User: What surface does this minibinder cover on the DUF6916 domain-containing protein from Methylocucumis oryzae?

Target: MRFYGIDIMLDTISADDLTPYINRPCRVTHVSGHQFELVIASIEQKPNLPKLPNQRAPFSVLLSGALEPAFVFGMMNLEVDTITLLTDVHIERILPPFGTDPNFAYYQIIFN

Starting binder: MRYVQAYQIPKSGGYTDEDRRDYARRNAENFAEYLGVPAEITVEPVPSSNPKIAVWRATVEVN

Co-folded model of the target and the binder:
Amino acid sequence: MRFYGIDIMLDTISADDLTPYINRPCRVTHVSGHQFELVIASIEQKPNLPKLPNQRAPFSVLLSGALEPAFVFGMMNLEVDTITLLTDVHIERILPPFGTDPNFAYYQIIFN
Amino acid sequence: MRYVQAYQIPKSGGYTDEDRRDYARRNAENFAEYLGVPAEITVEPVPSSNPKIAVWRATVEVN
């Protein structure tokens, strides 16, 4: 099955589209086929950042997972309960945010 | 200490790569201002398989 293009929602997706999936387990799949079990830990709106006329308010998604297996960055698909939420998005590993458990790996997706 | 922010910027609107680089730098400058310490910012393009999105990685380095 195919959506309207493989990136139909990526340039119009909003924080509200992803908020229902916070704390849900998700499967992140690299284009090479490697899979990672992550959790959407939080979503942060980016107040006062400039917007291009793409009309989306900037936001970021924090993901967490086990220290092993882990990745540094890559283009990924993200699924929850076999539903593809994101296709072909860049996900980058970050330092553990302040106040979080440093025994997990953390990752960020930034939508501008 | 080194913070990495990979901005995913839609290609719509007829903007150039230079426009998107400047946009990513402004976002990184706002992030650095939030950190509240002097920071060195570099911005580089990252290959993206998604034809609708440009990825620009900002590295924000503080001592």

Advisor: It covers the target's strands around His90 and Ile110, the final residue Asn112, and loops around Asp11 and Pro50. The binder's first strand runs along the site, flanked by its first helix, third strand and loops. All structures and outcomes here are computational predictions, unconfirmed by experiment. Each variant is compared with the reference, the best design so far.

User: What happens with glutamate in place of Ser49, in a binder loop?

Advisor: It is predicted to weaken binding greatly. Serine hydrogen-bonds to the target's Asp88, whereas the variant has no reliable pose. Replacing a small donor with an acid probably sets like charges against each other.

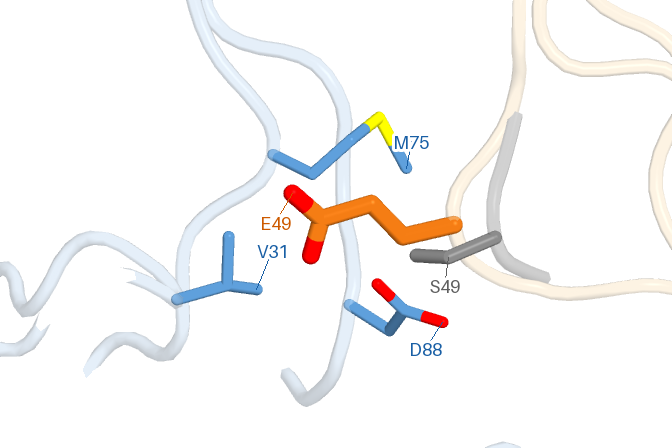
Glutamate in place of Ser49 (old side chain gray, new orange), laid onto the reference pose near target Met75 and Asp88 (blue). Throughout, dashed lines are the polar contacts of just the one model drawn; some don't hold up in repeat predictions, and the text doesn't count them.

User: And valine in place of Ile9, on the first strand?

Advisor: This variant comes out behind in the prediction. Isoleucine rests against the target's Asn112, and with valine the docking becomes uncertain. The site may be sensitive to side-chain shape.

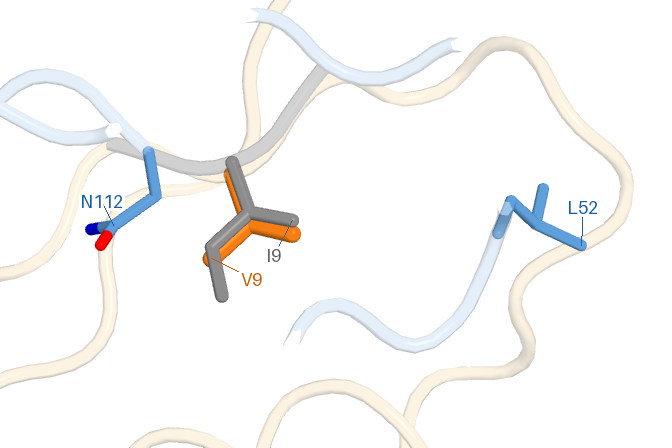
Valine in place of Ile9, with target Leu52 and Asn112.

User: What about aspartate in place of Pro10?

Advisor: Binding is predicted to weaken sharply. Proline lies against the target's Asp11, so aspartate would plausibly be repelled there. No dependable complex emerges.

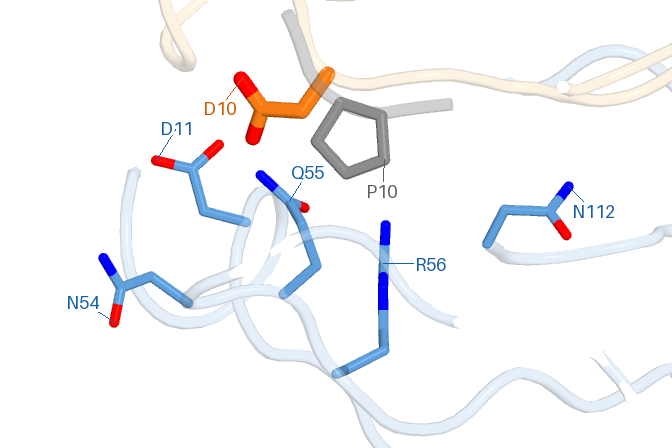
Aspartate in place of Pro10, with target Asp11, Gln55 and Arg56.

User: How does glutamate in place of Gln8 fare?

Advisor: It comes out far behind in the prediction. Glutamine's side chain hydrogen-bonds to the backbone of the target's His90, while its main chain pairs with Ile110 and Asn112. The variant's placement is uncertain, perhaps because glutamate has the same shape but cannot donate that side-chain bond.

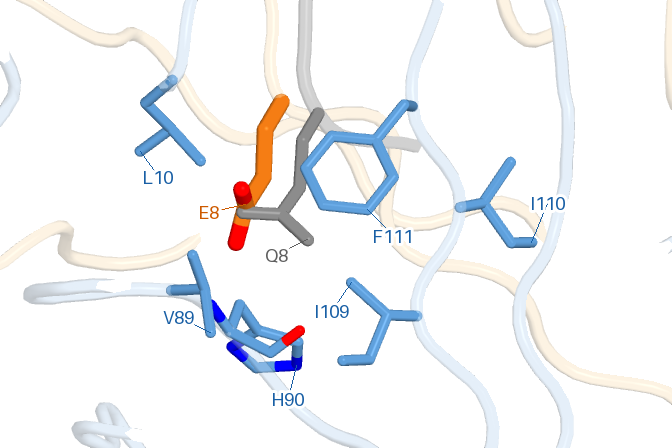
Glutamate in place of Gln8, laid onto the reference pose near target Val89, His90 and Ile110.

User: What does phenylalanine in place of Gln5 do?

Advisor: Predicted binding is essentially unchanged, so the reference stays. Both residues lean on the target's Ile110, and the ring finds no new partner. Elsewhere, binder Arg26 loses touch with target Pro50.

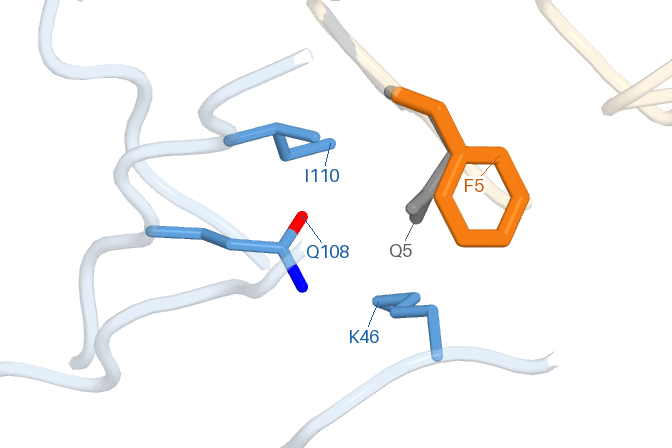
Phenylalanine in place of Gln5, with target Gln108 and Ile110.

User: And phenylalanine in place of Tyr23, on the first helix?

Advisor: The mutation is predicted to weaken binding. Tyrosine nestles against the target's Pro50, Lys51, Leu52 and Asn112 and hydrogen-bonds to the Pro50 backbone. Phenylalanine lacks only the hydroxyl yet gives no reliable pose, suggesting that this bond helps seat the helix.

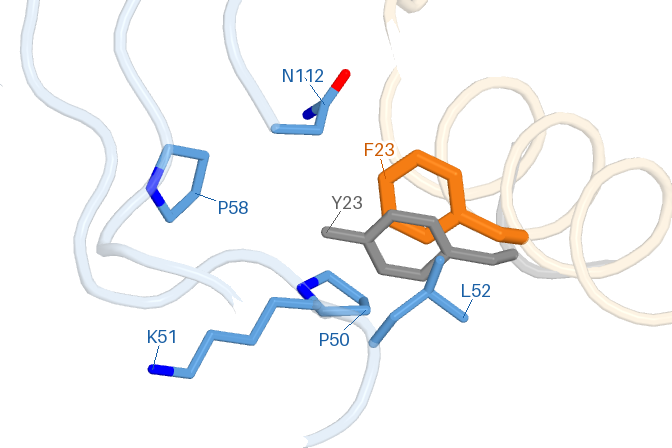
Phenylalanine in place of Tyr23, with target Pro50, Lys51 and Leu52.

User: What about leucine in place of Pro10?

Advisor: It comes out ahead in the prediction and becomes the reference. Leucine keeps proline's contact with the target's Asp11, reaches the target's own Leu10, and makes a backbone hydrogen bond to Gln55. Binder Tyr15 also gains a bond to the target's Pro53 backbone. Replacing proline frees a backbone NH, and leucine probably benefits by adding packing without aspartate's charge.

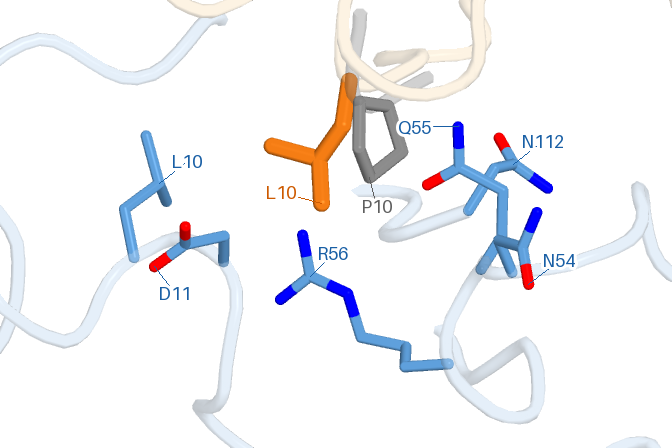
Leucine in place of binder Pro10, with target Leu10, Asp11 and Gln55.

User: On that design, how does tyrosine in place of Gln8 do?

Advisor: It is predicted to weaken binding severely. Glutamine fits against the target's Val89 and His90 and bonds to the His90 backbone. The ring is probably too bulky for that space, and the complex no longer settles convincingly.

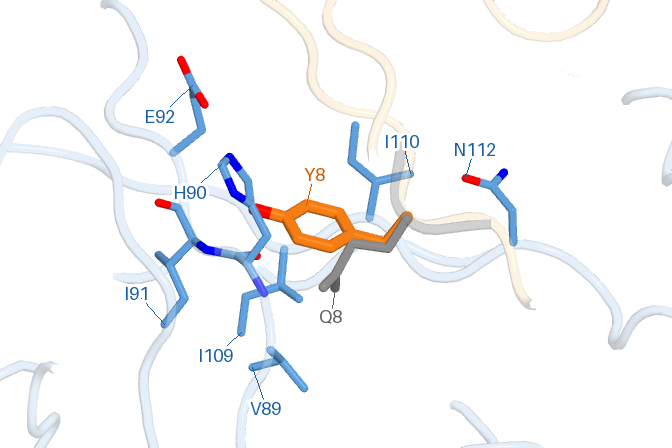
Tyrosine in place of Gln8, laid onto the reference pose near target Val89, His90 and Ile110.

User: And glutamate in place of Ala6, on the same strand?

Advisor: This variant falls far behind in the prediction. Alanine sits against the target's Glu92, where glutamate would add both bulk and a like charge. Either could explain the lack of a trustworthy pose.

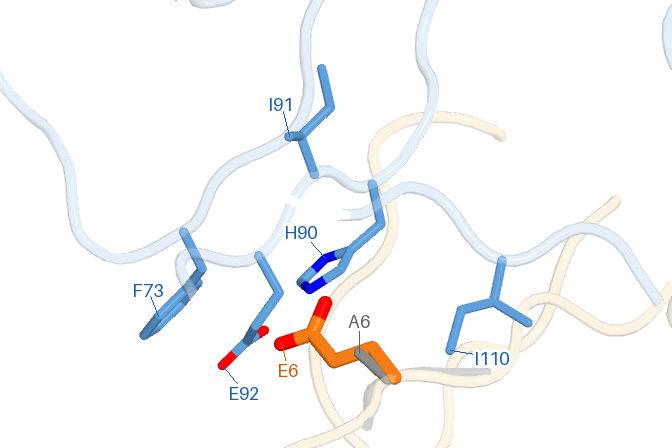
Glutamate in place of Ala6, laid onto the reference pose near target His90 and Glu92.

User: What about asparagine in place of Arg57, on the third strand?

Advisor: Binding is predicted to weaken greatly. Arginine lies against the target's Phe73 and forms a salt bridge with Glu92. Asparagine leaves the docking uncertain, presumably because it has neither the reach nor the charge.

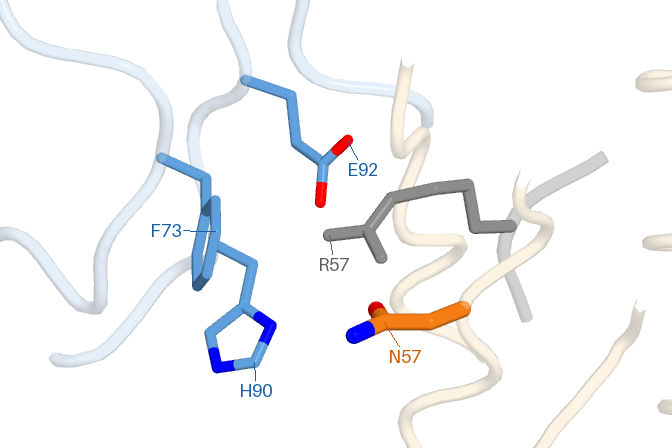
Asparagine in place of Arg57, with target Phe73, His90 and Glu92.

User: How does alanine in place of Gln8 fare?

Advisor: It comes out far behind in the prediction, without a reliable pose. Alanine could in principle keep the main-chain pairing, so the likely losses are glutamine's packing against target Val89 and His90 and its side-chain hydrogen bond.

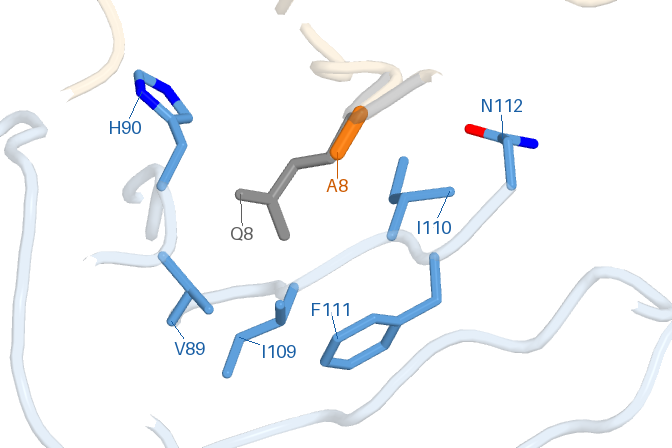
Alanine in place of Gln8, laid onto the reference pose near target Val89, His90 and Phe111.

User: And tryptophan in place of Tyr7, on the first strand?

Advisor: The prediction shows about the same binding, and tyrosine stays. Both rings cover the target's Ile110, but tryptophan trades contact with Asn112 for Pro58, apparently an even exchange.

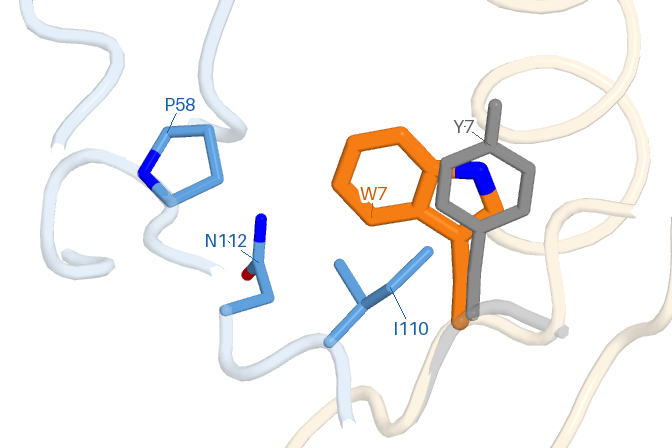
Tryptophan in place of Tyr7, with target Pro58, Ile110 and Asn112.

User: What happens with asparagine in place of Gln8?

Advisor: It is predicted to strengthen binding greatly, and this variant becomes the reference. Asparagine keeps the hydrogen bond to the target's His90 backbone and adds one to the Ile110 backbone. Binder Asn50 also gains a bond to the target's Thr87 backbone, and binder Ile53 meets Val89. The shorter amide seems better placed to bridge the target's strands.

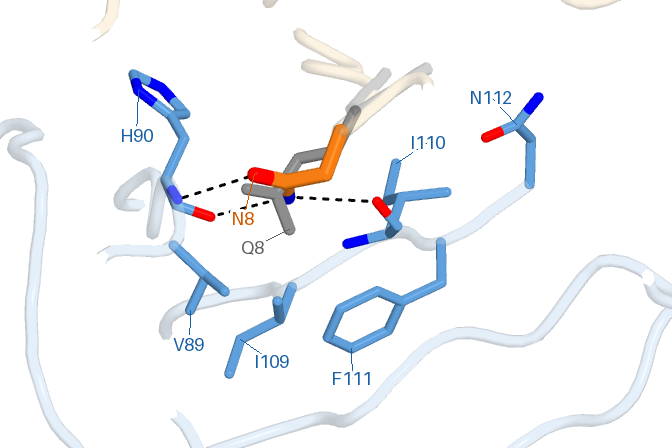
Asparagine in place of Gln8, with target Val89, His90 and Ile110.

User: From there, what about aspartate in place of Ser48, in a binder loop?

Advisor: The variant comes out behind in the prediction. Serine rests on the target's Met75, which aspartate only grazes, and binder Ile53 loses target Val89. A charged group probably suits this nonpolar neighbour poorly.

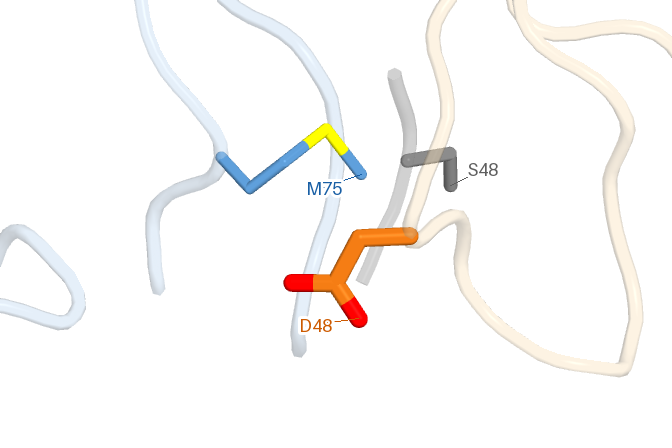
Aspartate in place of Ser48, with target Met75.

User: And arginine in place of Asn27, on the first helix?

Advisor: This mutation is predicted to strengthen binding and joins the reference. Asparagine only brushes the target's Leu49 and Pro50, whereas arginine lies against Pro50 and Pro58 and hydrogen-bonds to the Asn112 backbone. Its length likely closes a gap. The binder's first strand also gains contacts with target Phe73 and His90 while leaving Leu95.

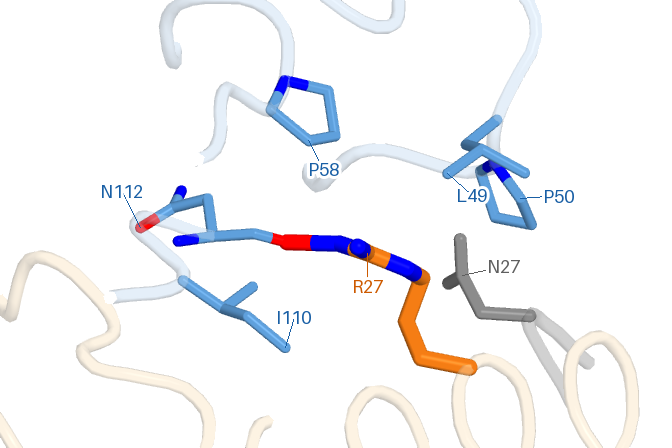
Arginine in place of Asn27, with target Pro50, Pro58 and Asn112.

User: How does methionine in place of Ala6 do?

Advisor: It comes out far behind in the prediction. Methionine still touches the target's His90, but alanine's backbone hydrogen bond to Glu92 disappears. Binder Val4 loses target Phe73, and binder Arg27 loses Pro58. Since glutamate also fares badly here, limited room is a plausible shared cause.

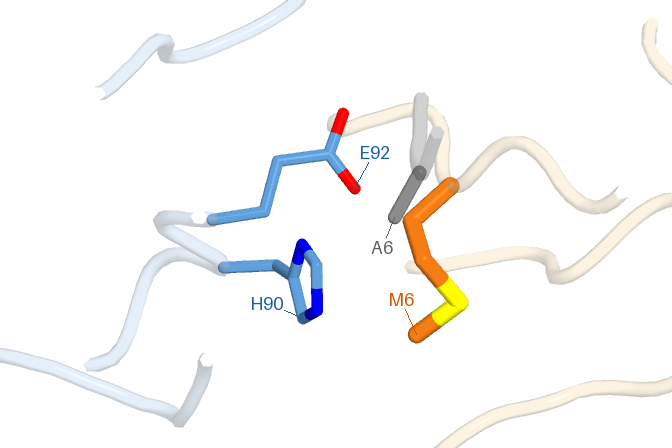
Methionine in place of Ala6, with target His90 and Glu92.

User: What about glycine in place of Asn8?

Advisor: Binding is predicted to weaken drastically. In the reference, asparagine tucks against the target's Val89 and Phe111 and bonds to the His90 and Ile110 backbones. Glycine has no side chain for this and may loosen the strand, and no convincing pose remains.

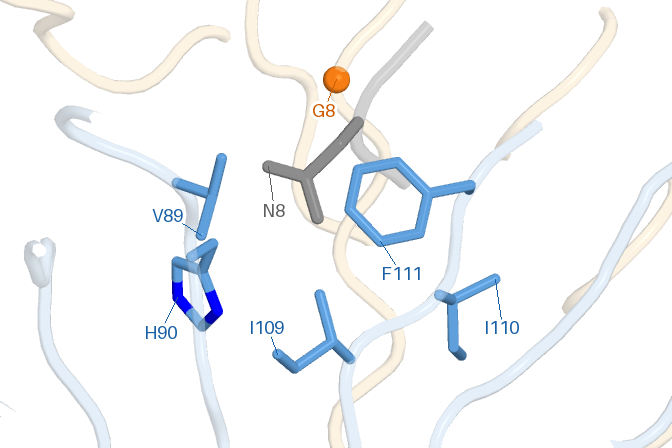
Glycine in place of Asn8, laid onto the reference pose near target His90, Ile110 and Phe111.

User: And valine in place of Arg57?

Advisor: It comes out behind in the prediction. Arginine now lies against the target's Phe73 and His90, while valine makes no lasting contact. This reference shows no salt bridge to Glu92, so reach may be what both valine and asparagine lack.

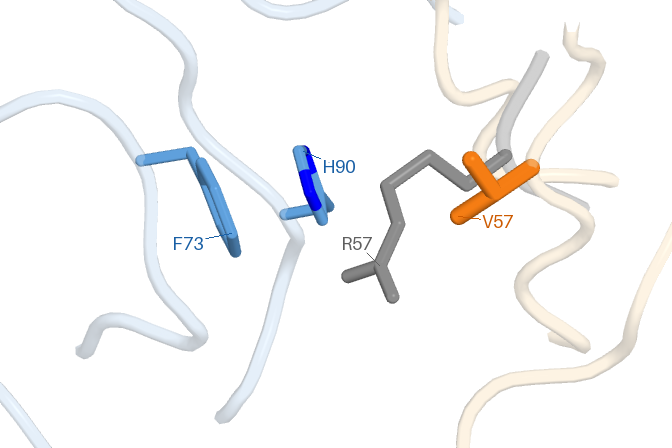
Valine in place of Arg57, with target Phe73 and His90.

User: What does leucine in place of Ile9 do?

Advisor: It is predicted to weaken binding. Isoleucine only skims the target's Leu52, Gln55 and Asn112 here, and leucine sits more firmly on Asn112. However, the backbone bond from binder Leu10 to Asn112 is lost, as is binder Arg27's contact with Pro58. Given the valine result too, isoleucine's shape may help position its neighbours.

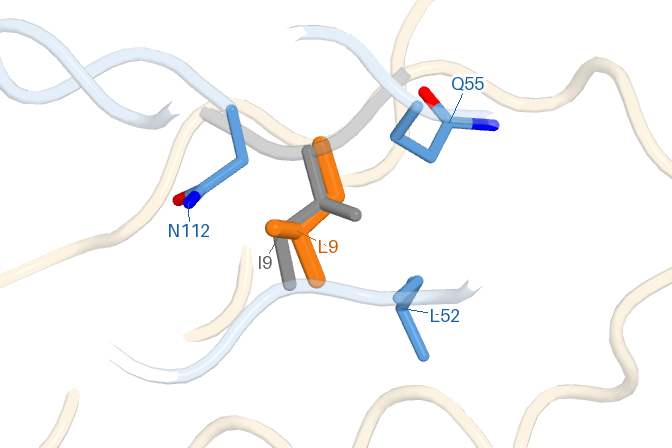
Leucine in place of Ile9, with target Leu52, Gln55 and Asn112.

User: Which design is best overall?

Advisor: The one with asparagine in place of Gln8, leucine in place of Pro10 and arginine in place of Asn27. It comes out far ahead of the start in the prediction, and its interface is modelled with confidence.

Final binder: MRYVQAYNILKSGGYTDEDRRDYARRRAENFAEYLGVPAEITVEPVPSSNPKIAVWRATVEVN

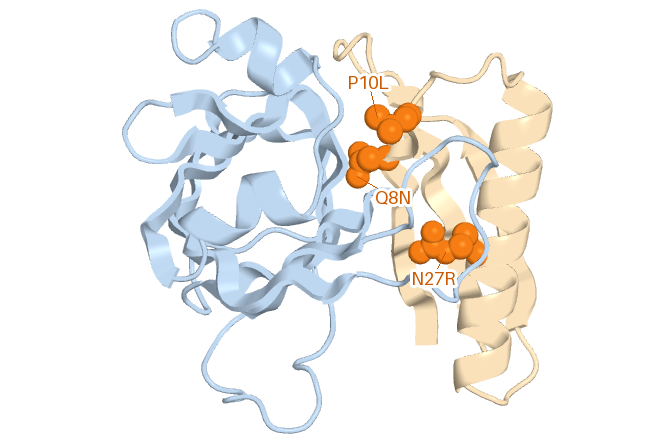
The final complex, with the target pale blue, the binder pale orange and side chains that differ from the start as orange spheres.

User: What does this target want from a binder?

Advisor: The predictions favor a strand paired with the target's Ile110 and Asn112, anchored at binder position 8 by a short amide that bonds to the His90 and Ile110 backbones. Along that strand, they prefer a small residue at 6, isoleucine at 9 and leucine at 10. Positions 5 and 7 tolerate the aromatic swaps tried, without gain.

On the binder's helix, they favor Tyr23 with its hydroxyl and the long Arg27, both meeting target Pro50 and Asn112. Binder Arg57 reaches target Phe73 and His90, and the small polar Ser48 and Ser49 hydrogen-bond to target Asp88.

The predictions argue against bulk at binder position 6, short side chains at 57, and an acid, a ring or a tiny residue at 8. They also disfavor acids at 6, 10, 48 and 49, on a target surface that already carries Asp11, Asp88 and Glu92.